# A minibinder for a Cohnella nucleotidyltransferase domain-containing protein

The target is a nucleotidyltransferase domain-containing protein from Cohnella.

Target sequence: MGTQVDFLVERCKAFAVILFGSAVKGQLRVDSDVDIAFLAHGQMSAYDRFMEAQRLSDLLKRDADLIDFSETSTVMQAQIVTTGKLLYDSEPSNRQKAFMVALKSYALLNEERAEIVKAFEKGPGG

Starting binder: QEREEERRERRQEMIEQLAENFEGEDGEEVFAVLLQIAKNLQGQEEMVEIFRRLLRNLGISEEVVDFFAEFVVNPDIDIDFLQ

The two are predicted to dock like this:
């Protein structure tokens, strides 16, 4: 856990790191992917993020998926905010505001698409 | 003994706390969003601890967290903010 955080702070300049997906639910198995979101002030290309995910996977000896919180969809942001575990937070006010803005955006979508919220929790594809 | 005025004052205090907590955000909008989430969770008692964790991660005080968590498990709370 600390190793993941140190990696992301150094290489992605993350000010917040959030674990989500199966690892948070206590369902982490030998083969389980690790889903990690981060917040940073700069931007990282999709290619660079993919390469960093590969380096992180080597370090953790399991597949790791890296998500830039600010660049992902509103639905994914809401999933990260509602189900994620905060591993690192060096800028609490900025991180809390980003989380709240994501929830506001999701609530607007949810008001129009209530069915999507149900599907989100049950995990049907797409 | 109970007064609508006391509930309105408590609501207003929570809105002010939320506005201070999320600088630049409208406290009433924040309150409405959190209330909407709580309404969507009503009847899902198993989700209460997940909801508490969410609110704590947002930096919300335990007093406000308890209010919204109570709303999830107790539909008798007469706080209907939908007009």
């Amino acid at each position: 856990m600390g190793t993941q955080v140190d990696f992301l702070v150094e290489r992605c300049k993350a000010f917040a790191v959030i674990l989500f997906g199966s690892a948070v639910k206590g369902q982490l198995r030998v083969d389980s992917d690790v889903d990690i979101a981060f917040l940073a002030h700069g931007q990282m290309s999709a290619y660079d993020r993919f390469m960093e995910a590969q380096r992180l996977s080597d370090l953790l000896k399991r597949d790791a998926d890296l998500i830039d919180f600010s660049e992902t969809s509103t639905v994914m942001q809401a999933q990260i905010v509602t189900t994620g575990k905060l591993l690192y937070d060096s800028e609490p006010s900025n991180r809390q505001k980003a989380f709240m803005v994501a929830l506001k955006s999701y609530a607007l979508l949810n008001e129009e698409r209530a069915e999507i919220v149900k599907a989100f929790e049950k995990g049907p594809g797409g | 003994q109970e007064r609508e005025e006391e509930r309105r004052e408590r609501r207003q205090e929570m809105i002010e706390q939320l506005a201070e907590n999320f600088e630049g955000e409208d406290g009433e909008e924040v309150f409405a969003v959190l209330l909407q989430i709580a309404k969507n969770l009503q009847g899902q008692e198993e989700m209460v601890e997940i909801f508490r964790r969410l609110l704590r991660n947002l930096g919300i005080s335990e007093e406000v967290v308890d209010f919204f968590a109570e709303f999830v498990v107790n539909p008798d709370i007469d706080i209907d903010f939908l007009q």

All structures and outcomes here are computed predictions, untested by experiment.

## 1. Glu25Gln and Met47Ile

Binder Glu25, in a loop, forms a salt bridge with target Lys104, while Met47 in helix 3 has no steady target contact. For this variant, we'd expect much weaker binding than for the starting design, which remains the reference. The model cannot place it confidently. Losing the charge may matter, but the two substitutions cannot be separated.

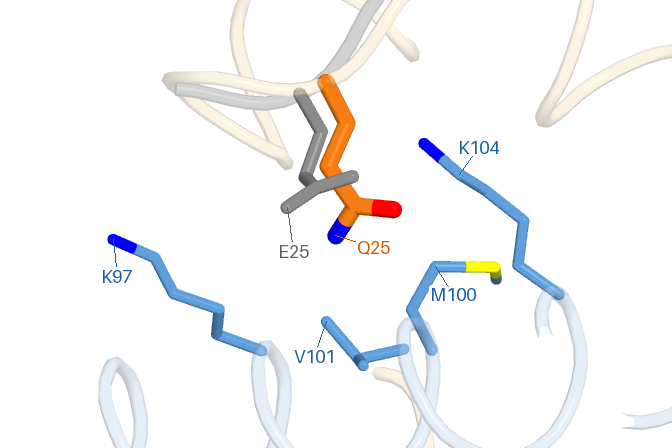
Glu25Gln near target Lys97, Met100, Val101 and Lys104, with the old side chain gray, the new one orange and target residues blue. Only one of the repeated predictions is pictured each time, with dashes for its possible hydrogen bonds; the description keeps to bonds found in a majority of the models.

## 2. Glu25Phe and Ile50Leu

Binder Glu25 again gives up its bridge to target Lys104, and Ile50 in helix 3 only grazes target Thr82. The predicted affinity is higher, and this design becomes the reference. Phe25 lies against target Lys97, Met100 and Val101, while Leu50 still grazes Thr82. Nonpolar packing plausibly more than replaces the bridge, though neither substitution is tested alone.

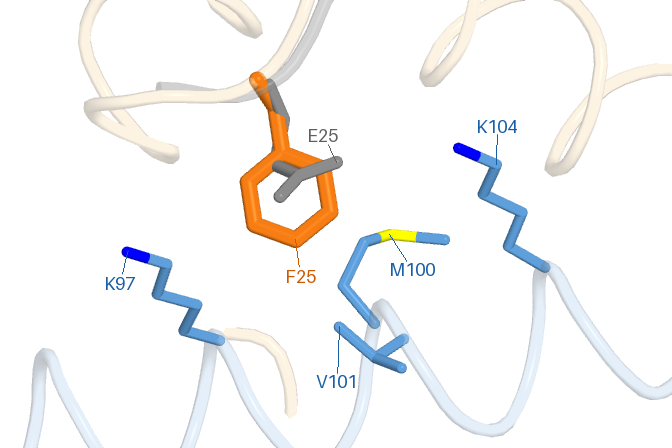
Glu25Phe beside target Lys97, Met100, Val101 and Lys104.

## 3. Glu29Ala and Val33Leu

In binder helix 2, Glu29 packs and pairs charges with target Lys104, and Val33 touches target Met100, Leu103 and Lys104. From what the model says, the pair likely diminishes binding and is dropped. Ala29 makes no steady contact, and Leu33 loses Met100. The missing salt bridge is a likely cost, apparently not offset by new helix 3 contacts with target Val81 and Thr83.

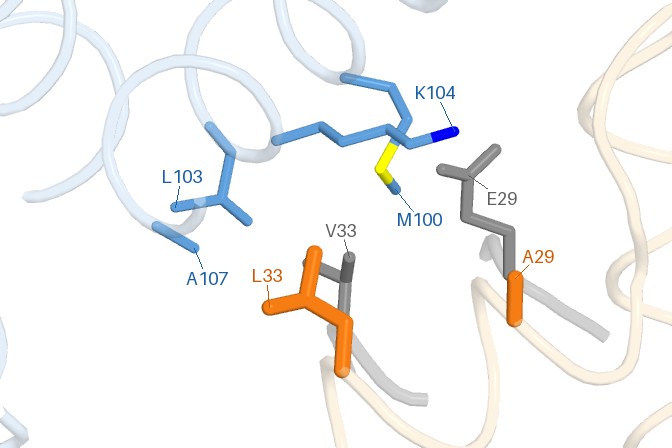
Glu29Ala and Val33Leu with target Met100, Leu103, Lys104 and Ala107.

## 4. Glu29Tyr and Asn57Ser

Binder Glu29 pairs with target Lys104, and the backbone of Asn57 in helix 3 hydrogen-bonds to target Arg95. These substitutions probably impair predicted binding severely, so the reference stands. No reliable pose emerges. Tyrosine lacks the negative charge, although the shorter serine may share the blame.

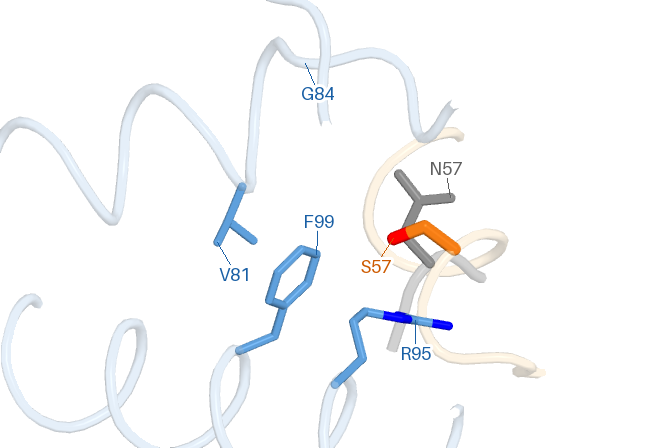
Asn57Ser near target Val81, Gly84, Arg95 and Phe99.

## 5. Leu58Lys

Binder Leu58 in helix 3 rests on target Phe99 and Leu103. With lysine here, binding is expected to fall far below the reference, and the design is discarded. Its placement is uncertain, but burying a charge against these hydrophobic residues is presumably costly.

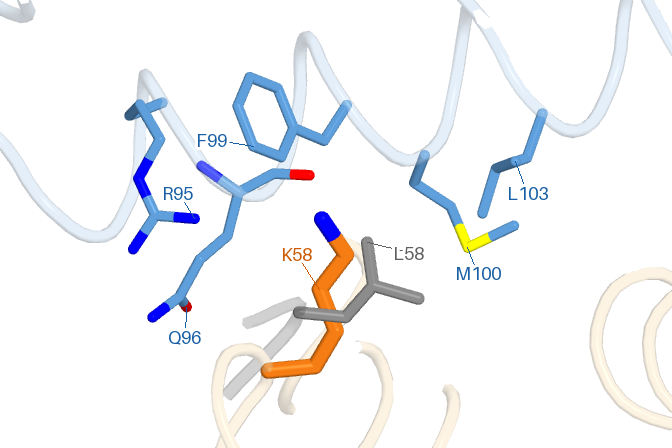
Leu58Lys laid onto the reference pose, with target Phe99, Met100 and Leu103.

## 6. Leu54Met

Binder Leu54 in helix 3 sits against target Val81, Thr82 and Leu103. With Leu54Met, the modelled association seems to improve, making this the new reference. Methionine touches the same residues, so the contacts alone do not explain the gain. Its flexible, unbranched chain may fit the site more comfortably.

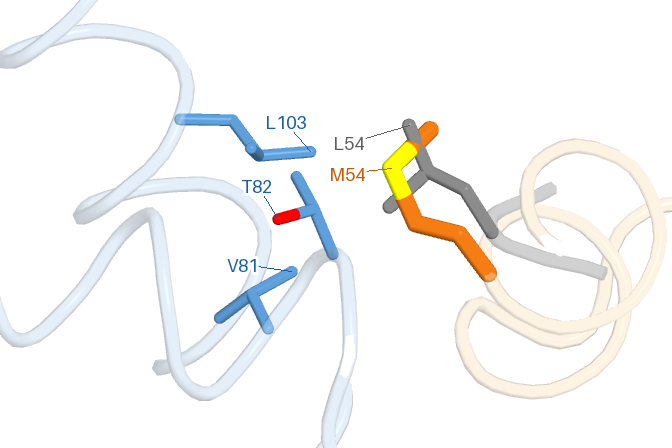
Leu54Met against target Val81, Thr82 and Leu103.

## 7. Glu29Asn

Binder Glu29 lies along target Lys104 and forms a salt bridge with it. For the asparagine variant, we'd expect far weaker binding, and glutamate stays. The model finds no convincing pose. This single substitution suggests that polarity is insufficient here without glutamate's charge or reach.

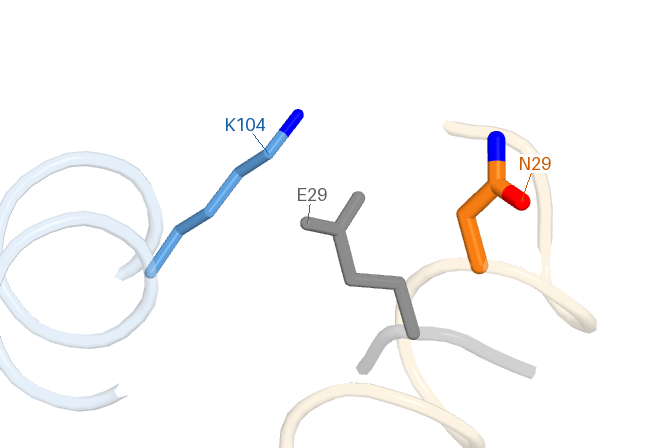
Glu29Asn beside target Lys104.

## 8. Gly59Asp

Binder Gly59, in the loop after helix 3, just brushes target Gln96. The variant's predicted affinity is much lower, leaving the reference unchanged. Asp59 gains a salt bridge to target Arg95 and a hydrogen bond to Gln96, but approaches the like-charged target Asp89. Binder Val33 also loses target Ala107, and Met54 loses target Val81. Replacing flexible glycine may strain the loop, with repulsion perhaps adding to the cost.

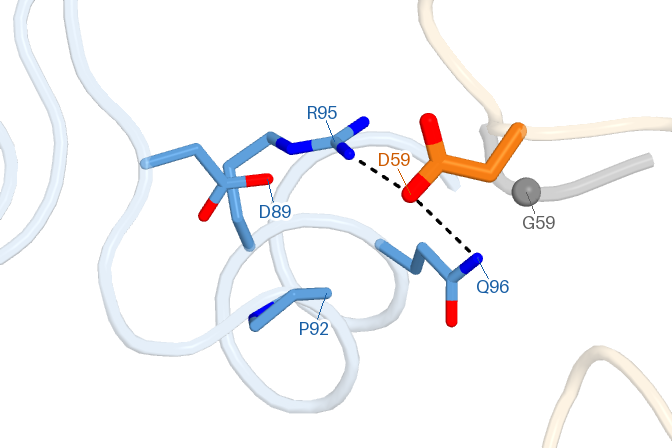
Gly59Asp among target Asp89, Pro92, Arg95 and Gln96.

## 9. Val33Thr and Leu34Phe

In binder helix 2, Val33 contacts target Leu103, Lys104 and Ala107, while Leu34 lightly touches target Met100 and Leu103. According to the model, the pair likely diminishes binding sharply and is not kept. Phe34 packs against Met100, but Thr33 only skims Leu103. The bulky ring may keep the helix from seating well, though this design cannot assign the cause.

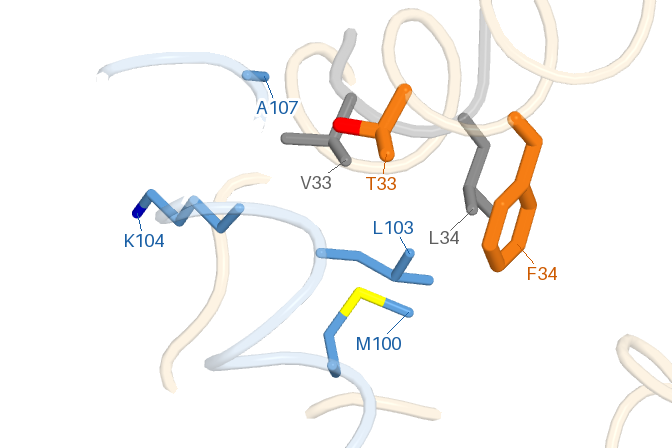
Val33Thr and Leu34Phe with target Met100, Leu103, Lys104 and Ala107.

## 10. Phe22Met

Binder Phe22, a loop residue, leans on target Met100. Phe22Met probably impairs predicted binding greatly, so phenylalanine is retained. The variant has no dependable pose. Since methionine is also hydrophobic, the ring's shape and rigidity may be what counts.

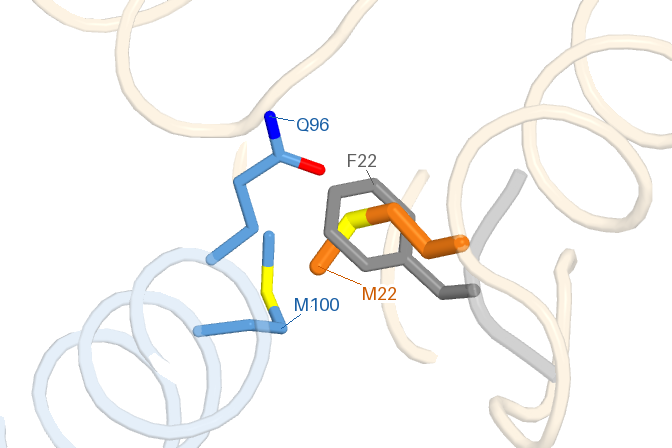
Phe22Met laid onto the reference pose, with target Gln96 and Met100.

## 11. Glu23Gln and Phe25Ile

In the same binder loop, Glu23 grazes target Lys97, and Phe25 covers target Lys97, Met100 and Val101. Binding is expected to stay roughly level with the reference, which is kept. Ile25 retains Lys97 and Met100 but loses Val101, while the Gln23 backbone hydrogen-bonds to Lys97. Position 25 may simply need a sizeable nonpolar group, or the new bond may offset lost packing.

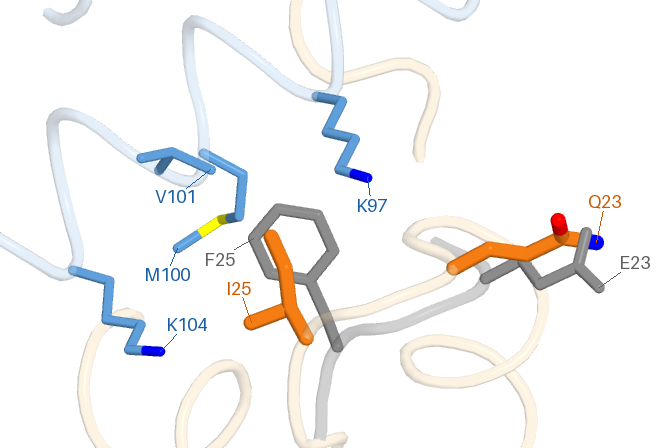
Glu23Gln and Phe25Ile near target Lys97, Met100, Val101 and Lys104.

## 12. Leu58Thr

Binder Leu58 now contacts target Phe99, Met100 and Leu103. With threonine, the modelled association seems to deteriorate badly, and leucine stays. No confident placement results. Threonine is uncharged but small and polar, so together with the lysine result it suggests a need for hydrophobic bulk.

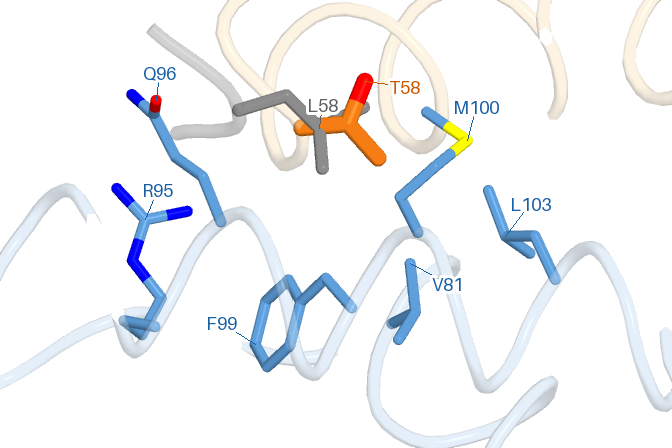
Leu58Thr near target Phe99, Met100 and Leu103.

## 13. Glu29Lys

This substitution reverses the charge of binder Glu29, the salt-bridge partner of target Lys104. We'd expect much weaker binding, and the reference stands. The pose is again unreliable. The two lysines could repel, but neutral replacements also fare poorly, which points to the lost bridge as the shared cause.

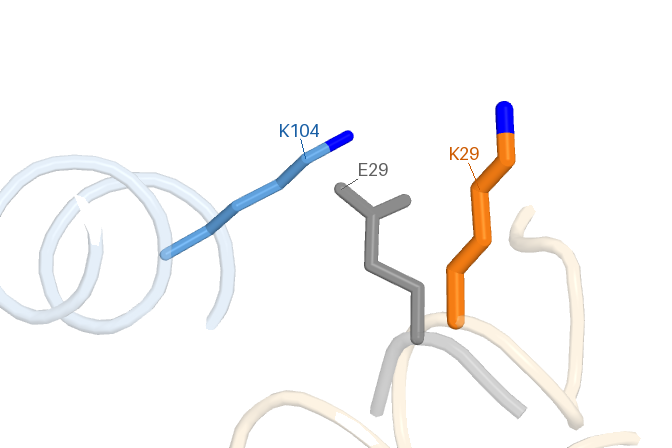
Glu29Lys beside target Lys104.

## 14. Val33Thr and Arg53His

Binder Val33 touches target Leu103, Lys104 and Ala107, and Arg53 in helix 3 hydrogen-bonds to the backbone of target Thr83. The predicted affinity is higher, and both substitutions enter the reference. Thr33 contacts target Met100 and Lys104, while His53 packs against Thr83 and bonds to the backbone of target Gly84. Binder Asn57 gains hydrogen bonds to the target backbone at Val81 and Gly84, and binder Glu23 gains a backbone bond to target Lys97. Compact histidine may let helix 3 settle closer, but neither substitution can be credited alone.

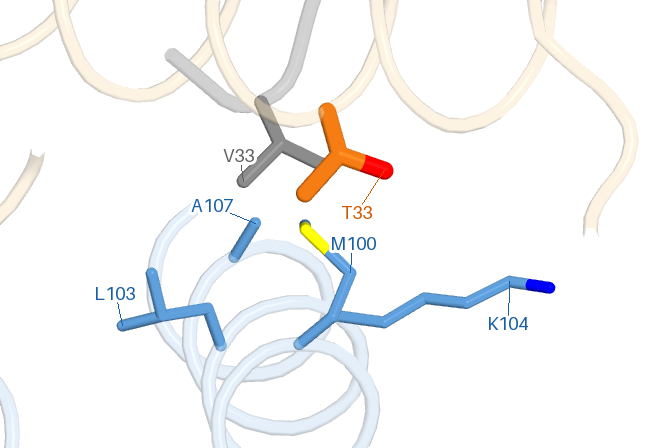
Val33Thr with target Met100, Leu103, Lys104 and Ala107.

## 15. Leu34Phe

Binder Leu34 rests on target Met100. From what the model says, phenylalanine likely diminishes binding, and it is left out. Phe34 still touches Met100, but binder Met54 loses target Val81 and binder Leu58 loses target Leu103. The larger ring may disturb neighboring packing, which could also help explain design 9.

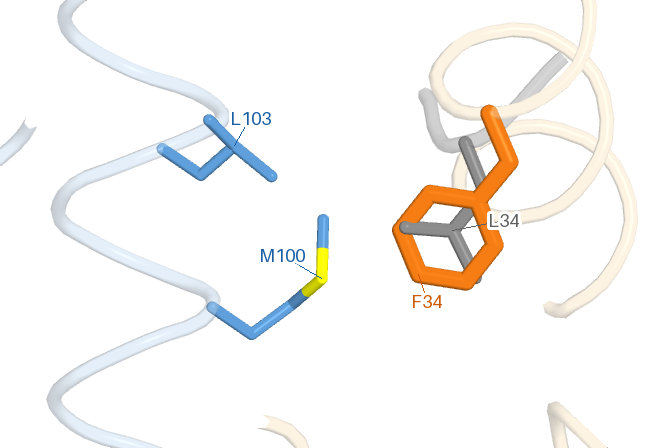
Leu34Phe beside target Met100 and Leu103.

## 16. Gln36Asn and Gly59Asp

Binder Gln36 in helix 2 has no steady target contact, and Gly59 brushes target Gln96. The pair probably impairs predicted binding and is not adopted. Asn36 makes no steady contact either. Asp59 again engages target Arg95 and Gln96, while binder Glu23 loses its bond to target Lys97. No close approach to target Asp89 appears this time, so losing glycine's flexibility fits both Asp59 designs better than repulsion does.

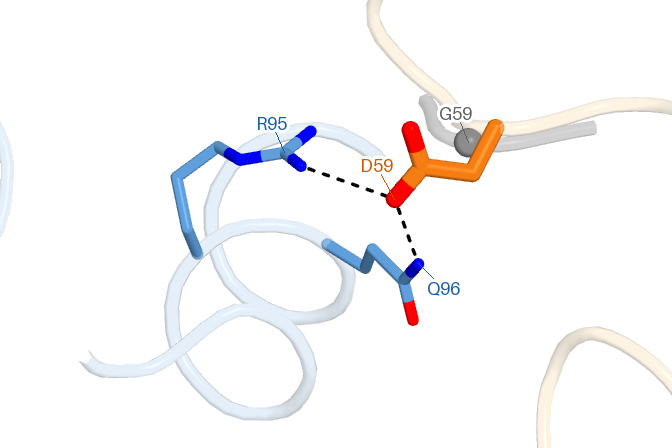
Gly59Asp with target Arg95 and Gln96.

## The final design and what the target favors

Design 14 is the best overall, carrying Glu25Phe, Val33Thr, Ile50Leu, Arg53His and Leu54Met. It has a confidently modelled interface and is predicted to bind far better than the starting design.

Final binder: QEREEERRERRQEMIEQLAENFEGFDGEEVFATLLQIAKNLQGQEEMVELFRHMLRNLGISEEVVDFFAEFVVNPDIDIDFLQ

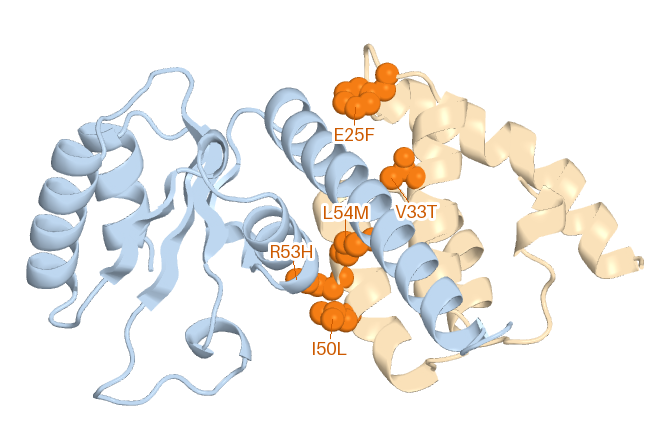
The final complex, with the target pale blue, the binder pale orange and the side chains that differ from the start as orange spheres.

The predictions favor hydrophobic cover for the target helix bearing Phe99, Met100 and Leu103. On the binder, this means an aromatic ring at 22, a sizeable nonpolar side chain at 25, and leucine at 34 and 58, supported by Val30 and Ile37. Binder Glu29 supplies the charge partner for target Lys104, and threonine is accommodated at 33.

Along target Val81 to Gly84, the predictions favor methionine at binder position 54 for packing, with His53 and Asn57 bonding to the target backbone, though those two are never varied alone. They disfavor removing the acid at 29, polar or charged residues at 58, methionine at 22, phenylalanine at 34, and aspartate in place of Gly59, even though it adds contacts.